Client: The target is a Zn-ribbon domain-containing OB-fold protein from Nocardia: MTDTTLLRPDAWQQDGPDRVRLLATRCGHCKHLIFPPAPSCPACWERDRLHIESLPKNGVLHSFTVVHTPGDGIAAPYAVGLIDYDGGVRICGRICGEAPLTAGMPMEAIPGSIREGEHALAGWMFRPVTNSLESS

The starting design is a 91-residue minibinder: GNFLEDLLAALLAALEEEFREILEELEDEEGEDAEERRRRARAFLYSIISQLEQLLLLFYGPSIPEDERAVIDVTFKDNKITIRFRIVRIN

The predicted pose of the binder on its target:
């Protein structure tokens, strides 16, 4: 019986109550950025020149869907999206909050509870970036 | 709607153009950048398949019997990509 599971624990680090750093493998040979992290480069098969690199703070919302069917420990409705990062990485994740979503929005990763209950799961979630200080 | 159907539809829509471009690039075996295109294709496929598998475990893992597992089938036909989710028995 599992109490709480972390979503892909090698792919992120919680860096405070509202901060997540997403992690990827950088291949030192072909320079590709690989998410989730890999023990060998899937692009060029290099195994000895890999290192972990943090993705940028913000990604860009590519697309999303709103799920209306509740799951085991997951209340509906909720959004799941694809977020693009510089370096060619696209990441899937739950989007929290009730703000309207539009493709192209800047998104940031935060920690969150993905599934509640007996098979609780914690991981990263995405939310729209609030940029009051940068008046864009 | 069904969560997996909605998610797969969104993923398929987002991936279709990129898969089409990758397949066209792979057919060009003699181009100056052919090996780099193949590297890009492999990195993309690794990432997408790994994340789709994680999503299946995320949402179906607790409900899948111990003698079964979730499988993603990806097929390419008529310049379209079809992604299907299945539960299969472990032998």
């Amino acid at each position: 019986m599992t109490d709480t599971t972390l979503l892909r624990p090698d792919a992120w680090q919680q860096d405070g109550p509202d901060r997540v750093r997403l992690l990827a493998t950088r291949c030192g040979h072909c320079k590709h950025l690989i998410f989730p992290p890999a023990p060998s480069c899937p692009a060029c098969w290099e195994r000895d020149r890999l290192h972990i690199e943090s993705l940028p703070k913000n990604g860009v919302l590519h697309s999303f869907t709103v799920v209306h069917t509740p799951g085991d420990g997951i209340a509906a409705p909720y959004a799941v999206g694809l977020i693009d990062y510089d370096g060619g990485v696209r990441i899937c994740g739950r989007i929290c909050g009730e703000a309207p979503l539009t493709a192209g929005m800047p998104m940031e990763a935060i920690p969150g509870s993905i599934r509640e209950g007996e098979h609780a799961l914690a991981g990263w979630m995405f939310r729209p970036v609030t940029n009051s200080l940068e008046s864009s | 709607g069904n969560f997996l159907e909605d998610l797969l539809a969104a993923l398929l829509a987002a991936l279709e153009e990129e898969f089409r471009e990758i397949l066209e690039e792979l057919e060009d075996e003699e181009g100056e950048d052919a090996e780099e295109r193949r590297r890009r294709a492999r990195a993309f496929l690794y990432s997408i398949i790994s994340q789709l598998e994680q999503l299946l475990l995320l949402f179906y893992g607790p409900s899948i019997p111990e003698d079964e597992r979730a499988v993603i089938d990806v097929t390419f036909k008529d310049n379209k990509i079809t992604i299907r989710f299945r539960i299969v028995r472990i032998n």

Where does it sit?

Consultant: Its first two helices lie across target strands bearing V80, L82 and C92, and the surrounding loops. Every structure and effect on binding here comes from computation, not experiment.

Client: The first step is R40→Q and L57→K, in binder helix 2. R40 rests against target H32; L57 has no steady contact. Would you expect a looser hold?

Consultant: No, the predicted hold is about unchanged. Q40 still meets H32 and K57 stays free, so neither charge seems important. The start remains the running best.

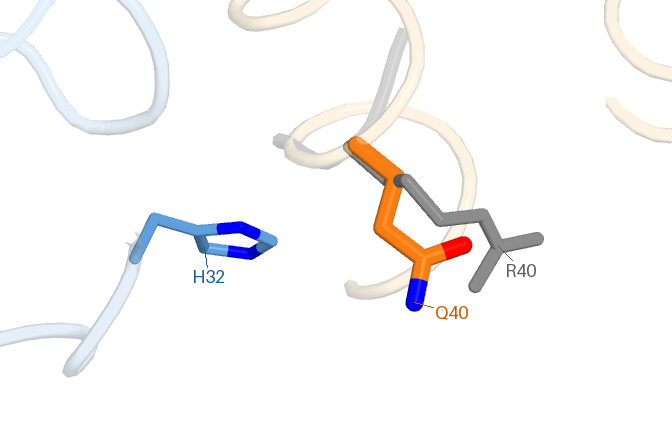
R40→Q beside target H32, with the old side chain gray, the new orange and the target blue. Dashes in these pictures mark polar contacts in a single prediction; the description keeps to bonds found in a majority of the models.

Client: Next are R39→Y and Y46→D, in helix 2. R39 touches target A43; Y46 nestles among target I34, P36, A38 and P42, hydrogen-bonding to the loop's backbone. How does predicted affinity change?

Consultant: It falls sharply, and no reliable pose emerges. A small, charged aspartate probably cannot replace a ring in that nonpolar niche, though Y39 may contribute.

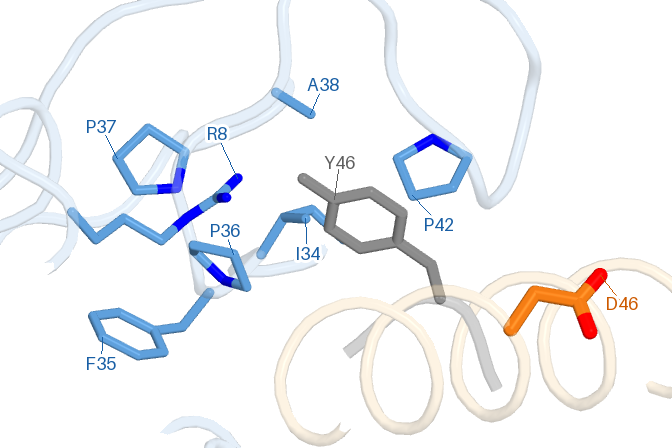
Y46→D with target I34, P36, A38 and P42.

Client: What affinity change is expected from G1→A and L57→Y? The binder's terminal G1 grazes target T69; L57 is unengaged.

Consultant: None to speak of. A1 has no steady partner and Y57 only brushes target R115, so both look peripheral.

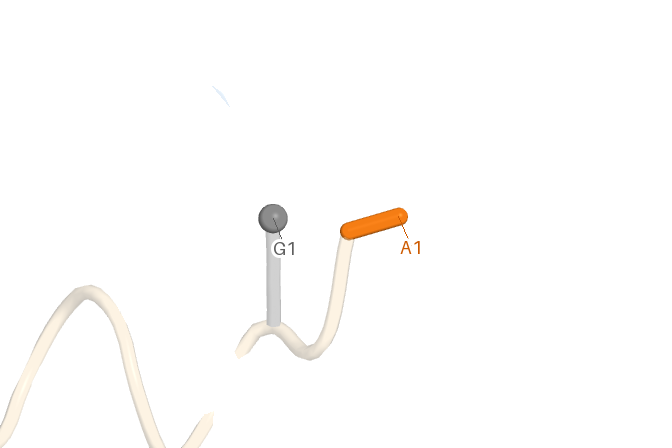
G1→A, with no target residue close enough to draw.

Client: Take D6→E in helix 1 and S50→D in helix 2. D6 has no lasting contact; S50 lies against target P36. Would this variant outcompete the running best?

Consultant: Plausibly not; the predictions look evenly matched. E6 reaches target V67 and T69, and D50 forms a salt bridge with target R8. But binder Y46 loses its backbone hydrogen bonds, perhaps cancelling those gains.

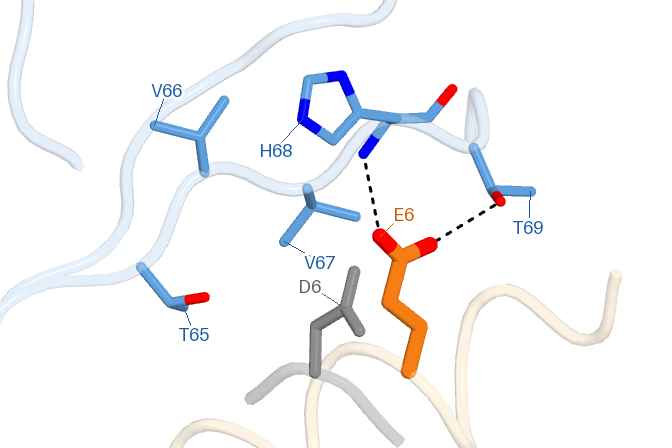
D6→E beside target V67 and T69.

Client: In helix 2, E36 hydrogen-bonds to target H32, while R42 bonds to target A43's backbone and lies against W45. Predict how E36→H with R42→Y affects complex formation.

Consultant: It is predicted to be disfavoured. H36 loses contact, Y42 merely skims target P42, and binder Y46 leaves target P36. Lost polar contacts or an awkward ring could be responsible.

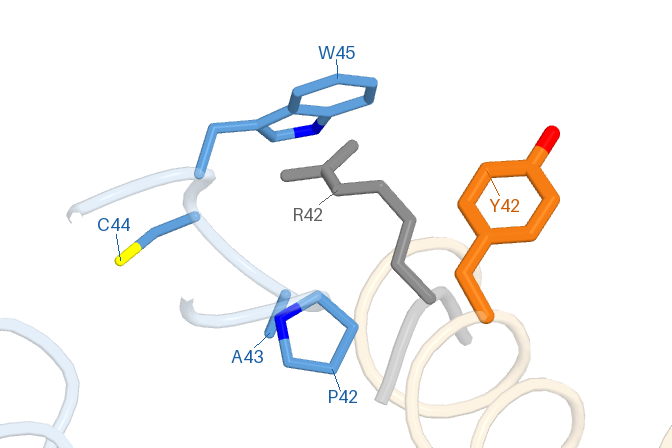
R42→Y with target P42, A43 and W45.

Client: How do F3→Y and L57→F alter the interaction? F3, in helix 1, sits on target V67 and Y78; L57 is still free.

Consultant: They leave it essentially unaltered in the model. Y3 moves to target T69 while binder L7 picks up V67, possibly compensating. F57 just grazes target R115.

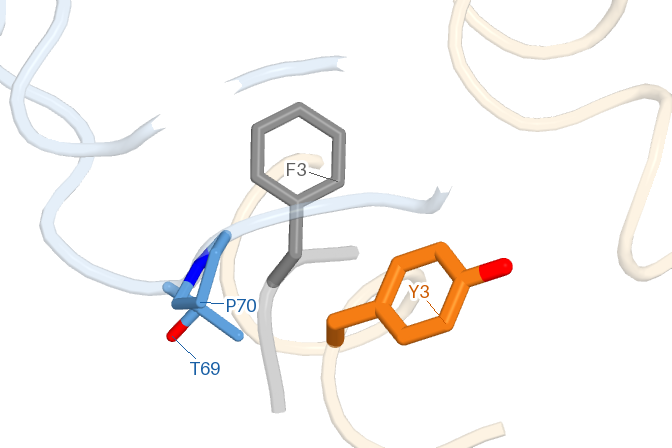
F3→Y near target T69 and P70.

Client: Now L7→N and L58→S. Binder L7, in helix 1, touches target V80. L58, in helix 2, contacts target L7 and L121, and its backbone bonds to R115. Would you expect the hold to loosen?

Consultant: No, it is predicted to tighten, making this the running best. N7 meets target V67 and hydrogen-bonds to T69; S58 keeps the backbone bond. Binder L11 and L55 now reach target V80, so smaller side chains may let the helices settle differently. Neither mutation can be credited alone.

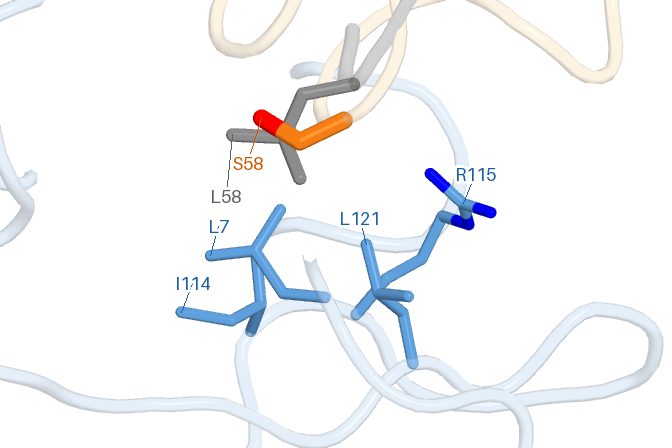
L58→S among target L7, I114, R115 and L121.

Client: Describe the predicted affinity after L11→R and R42→L. L11, in helix 1, covers target V80, G81 and L82; R42 holds target A43 and W45.

Consultant: It drops steeply, with no dependable pose. Forcing a charge onto that hydrophobic patch is the likely cause, though R42 changes too.

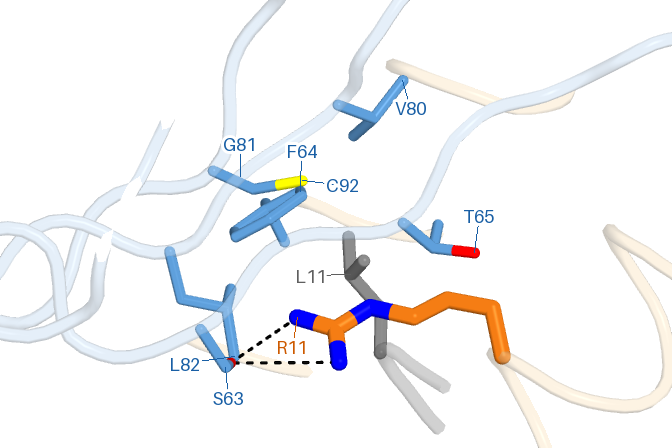
L11→R against target V80, G81 and L82.

Client: What is expected of L15→T and Y60→N? L15, in helix 1, leans on target L82; Y60, in helix 2, brushes target P70.

Consultant: A decrease in predicted affinity. T15 hardly reaches L82, N60 has no partner, and binder L11 and L55 slip off target V80. Leucine's nonpolar bulk may help seat helix 1.

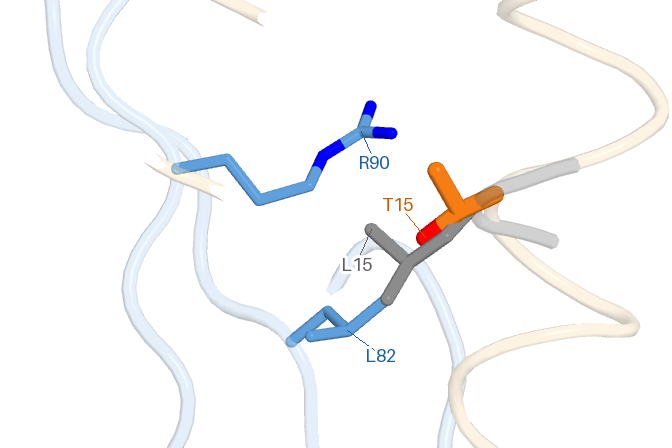
L15→T beside target L82 and R90.

Client: In helix 2, Q51 touches target F35 and I91 and hydrogen-bonds to the backbone of R90 and C92; L55 contacts target V80. Would Q51→W with L55→G outcompete the running best?

Consultant: No, it is predicted to lose badly, without a trustworthy pose. Tryptophan cannot copy an amide's paired hydrogen bonds, and glycine removes packing and tends to weaken helices. Either could matter.

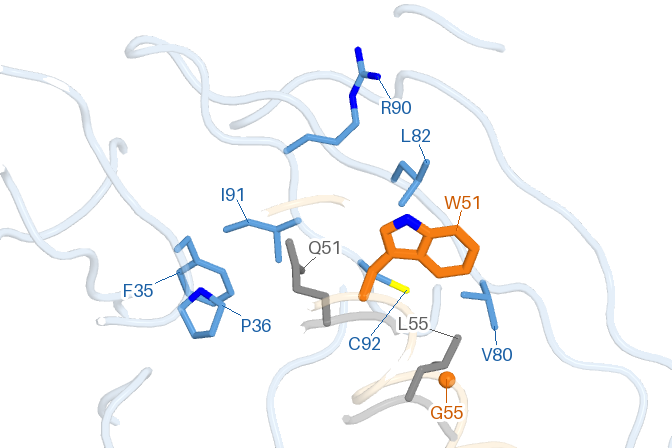
Q51→W and L55→G with target F35, V80, R90 and C92.

Client: Predict complex formation when Q51→W comes with L57→D instead. Q51 has those same contacts, and L57 now skims target R115.

Consultant: It is predicted to be disfavoured, though less severely. The pose shifts: W51 keeps the bond to target R90, loses the one to C92, and occupies L82, which binder L11 vacates. D57's backbone bonds to R115. The bulky ring probably crowds helix 1.

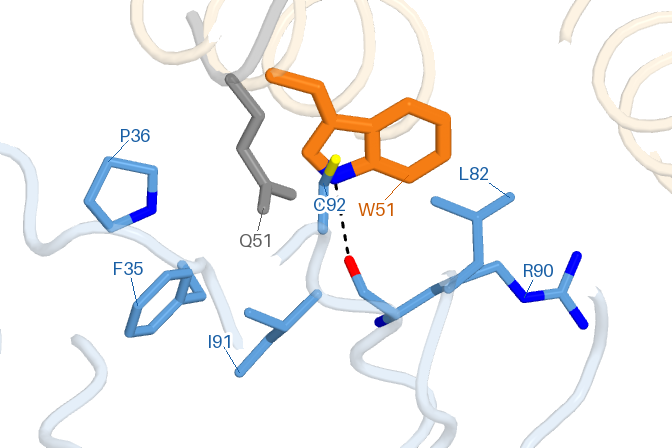
Q51→W among target L82, R90 and C92.

Client: How do A10→P and L57→E alter the interaction? A10, in helix 1, lightly touches target F64 and T65; L57 skims target R115.

Consultant: The modelled interaction is enhanced, and both carry forward in the running best. P10 rests on T65, binder L11 adds target S63, and E57's backbone bonds to R115. Proline usually strains helices, but here its ring may fit the strand. Glutamate could suit the nearby positive charge, although no salt bridge appears.

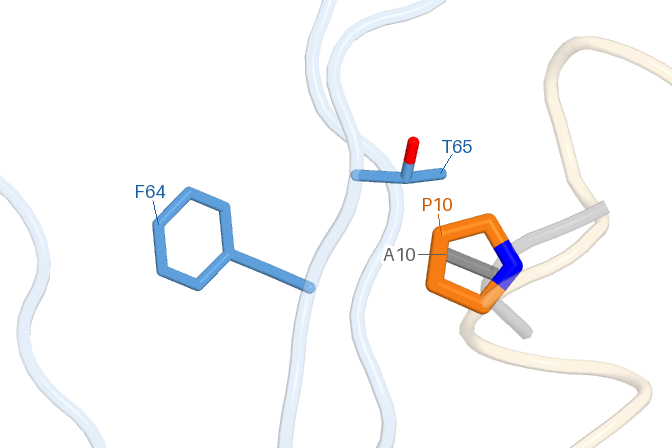
A10→P beside target F64 and T65.

Client: In helix 2, S58's backbone bonds to target R115, and P62 lies against target D72, R115 and H119. Would S58→A with P62→F loosen the hold?

Consultant: No, the predicted hold stays about level. A58 keeps the bond, which needs no hydroxyl. F62 still touches R115 and H119, and its backbone bonds to D72, suggesting a tolerant edge.

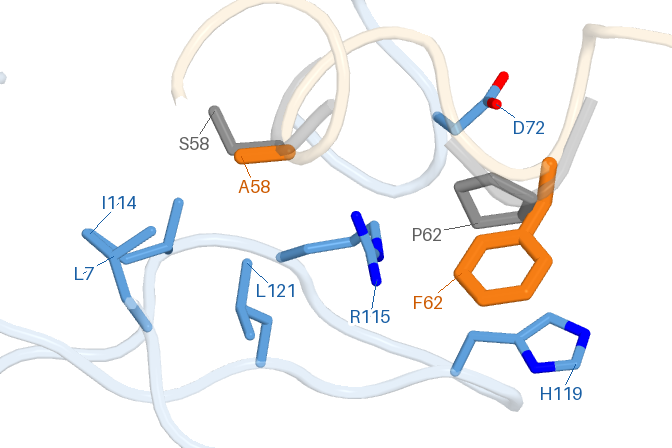
S58→A and P62→F with target D72, R115 and H119.

Client: L11 now spans target S63 to T65 and V80 to L82, while L55 grazes target V80 and C92. Describe the predicted affinity after L11→K and L55→E.

Consultant: It plunges. The pose shifts, K11 has no steady contact, and binder N7 loses its grip, although E55 touches C92. As with arginine, charge at position 11 looks unsuitable, but neither case isolates it.

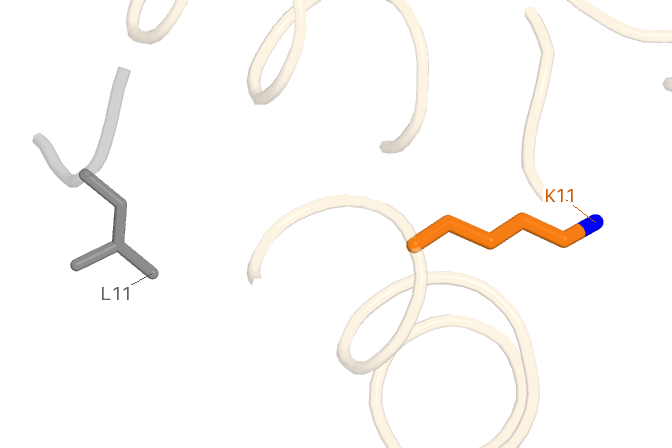
L11→K, with no target residue close enough to draw.

Client: What change is expected from L55→R and E57→D? L55 has those light contacts, and E57's backbone bonds to target R115.

Consultant: A decrease in computed affinity. R55 hydrogen-bonds to the backbone of target C92 and W124, but D57 only brushes R115, and binder L8 and P10 lose their packing. The new bonds apparently fail to repay that disruption.

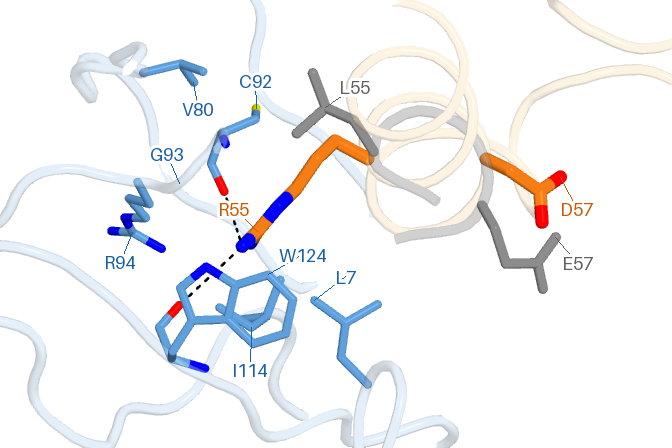
L55→R and E57→D with target V80, C92 and W124.

Client: Would F3→E with R42→L outcompete the running best? F3 now rests on target T69; R42 still holds target A43 and W45.

Consultant: Plausibly not; they are about even in the predictions. E3 scarcely touches T69 and L42 loses contact, while binder R40 gains a hydrogen bond to target H32. R42 thus seems dispensable, pointing to L11→R as the main problem in that earlier pair.

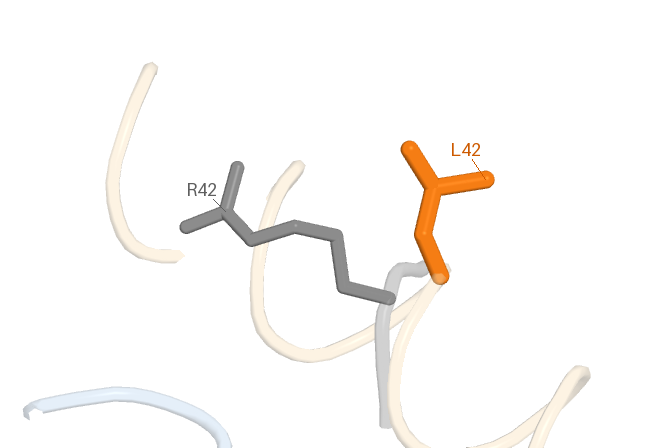
R42→L, with no target residue close enough to draw.

Client: Predict complex formation with R40→E and F59→L, in helix 2. R40 touches target H32. F59 contacts target I74, Y78 and R94, with a backbone-to-backbone bond to D72.

Consultant: It is predicted to be favoured, so this becomes the running best. E40 only grazes H32, L59 keeps Y78 and the D72 bond, and binder Y60 settles on target G71. Leucine may fit more comfortably, but the contacts don't clearly explain the gain.

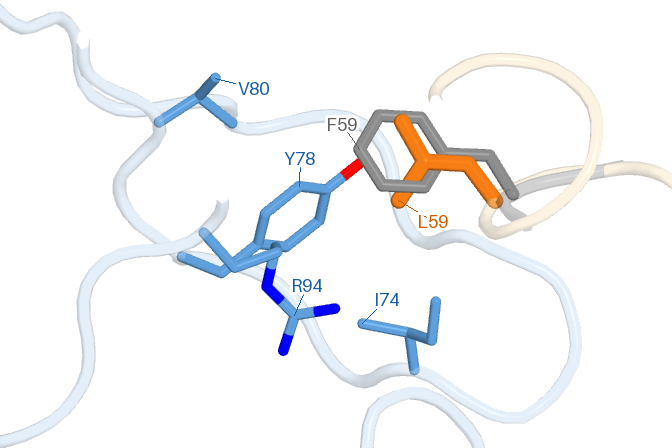
F59→L among target I74, Y78 and R94.

Client: How do L59→H and Y60→P alter the interaction? L59 touches target Y78 and bonds to D72; Y60 lies on target G71.

Consultant: The modelled interaction is diminished. H59 hydrogen-bonds to target R94 but loses the D72 bond. P60 meets target R115, while binder P62 leaves D72, R115 and H119. Proline may distort this end of the helix.

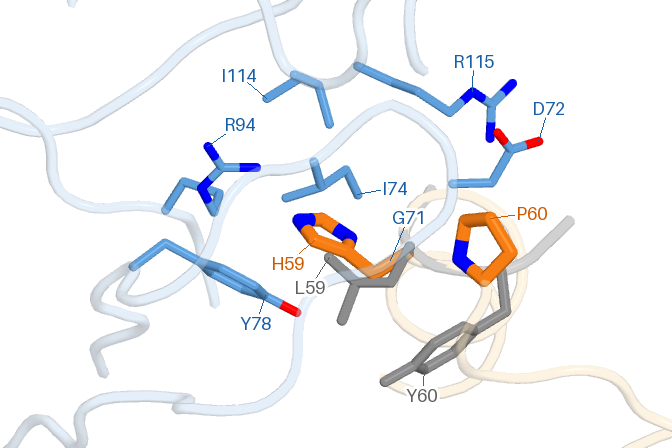
L59→H and Y60→P with target D72, Y78, R94 and R115.

Client: Which design comes out best overall?

Consultant: The one carrying L7→N, A10→P, R40→E, L57→E, L58→S and F59→L, predicted to bind far better than the start: GNFLEDNLAPLLAALEEEFREILEELEDEEGEDAEERRREARAFLYSIISQLEQLLESLYGPSIPEDERAVIDVTFKDNKITIRFRIVRIN

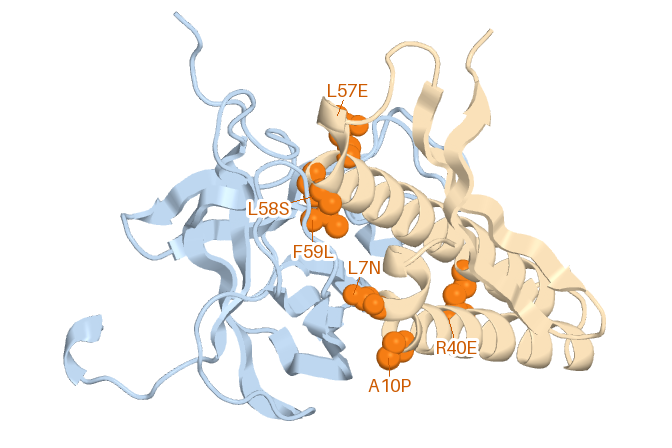
The final complex, target pale blue and binder pale orange, with side chains changed from the start as orange spheres.

Client: So what does this target want from a binder?

Consultant: The predictions favour a hydrophobic centre, with binder L11 and L15 covering the patch around target L82. They favour Y46's ring in the proline-rich target loop and Q51's amide against the backbone of target R90 and C92. Around these, the preferred combination has N7 and P10 along target T65 to H68, and E57, a small residue at 58 and L59 making backbone bonds to target R115 and D72. Binder positions 3, 40 and 62 seem more forgiving.

With the caution that mutations come in pairs, the predictions argue against charge at 11, aspartate at 46, tryptophan at 51, glycine or charge at 55, and proline at 60. Extra hydrogen bonds seem of little value when they unseat existing packing.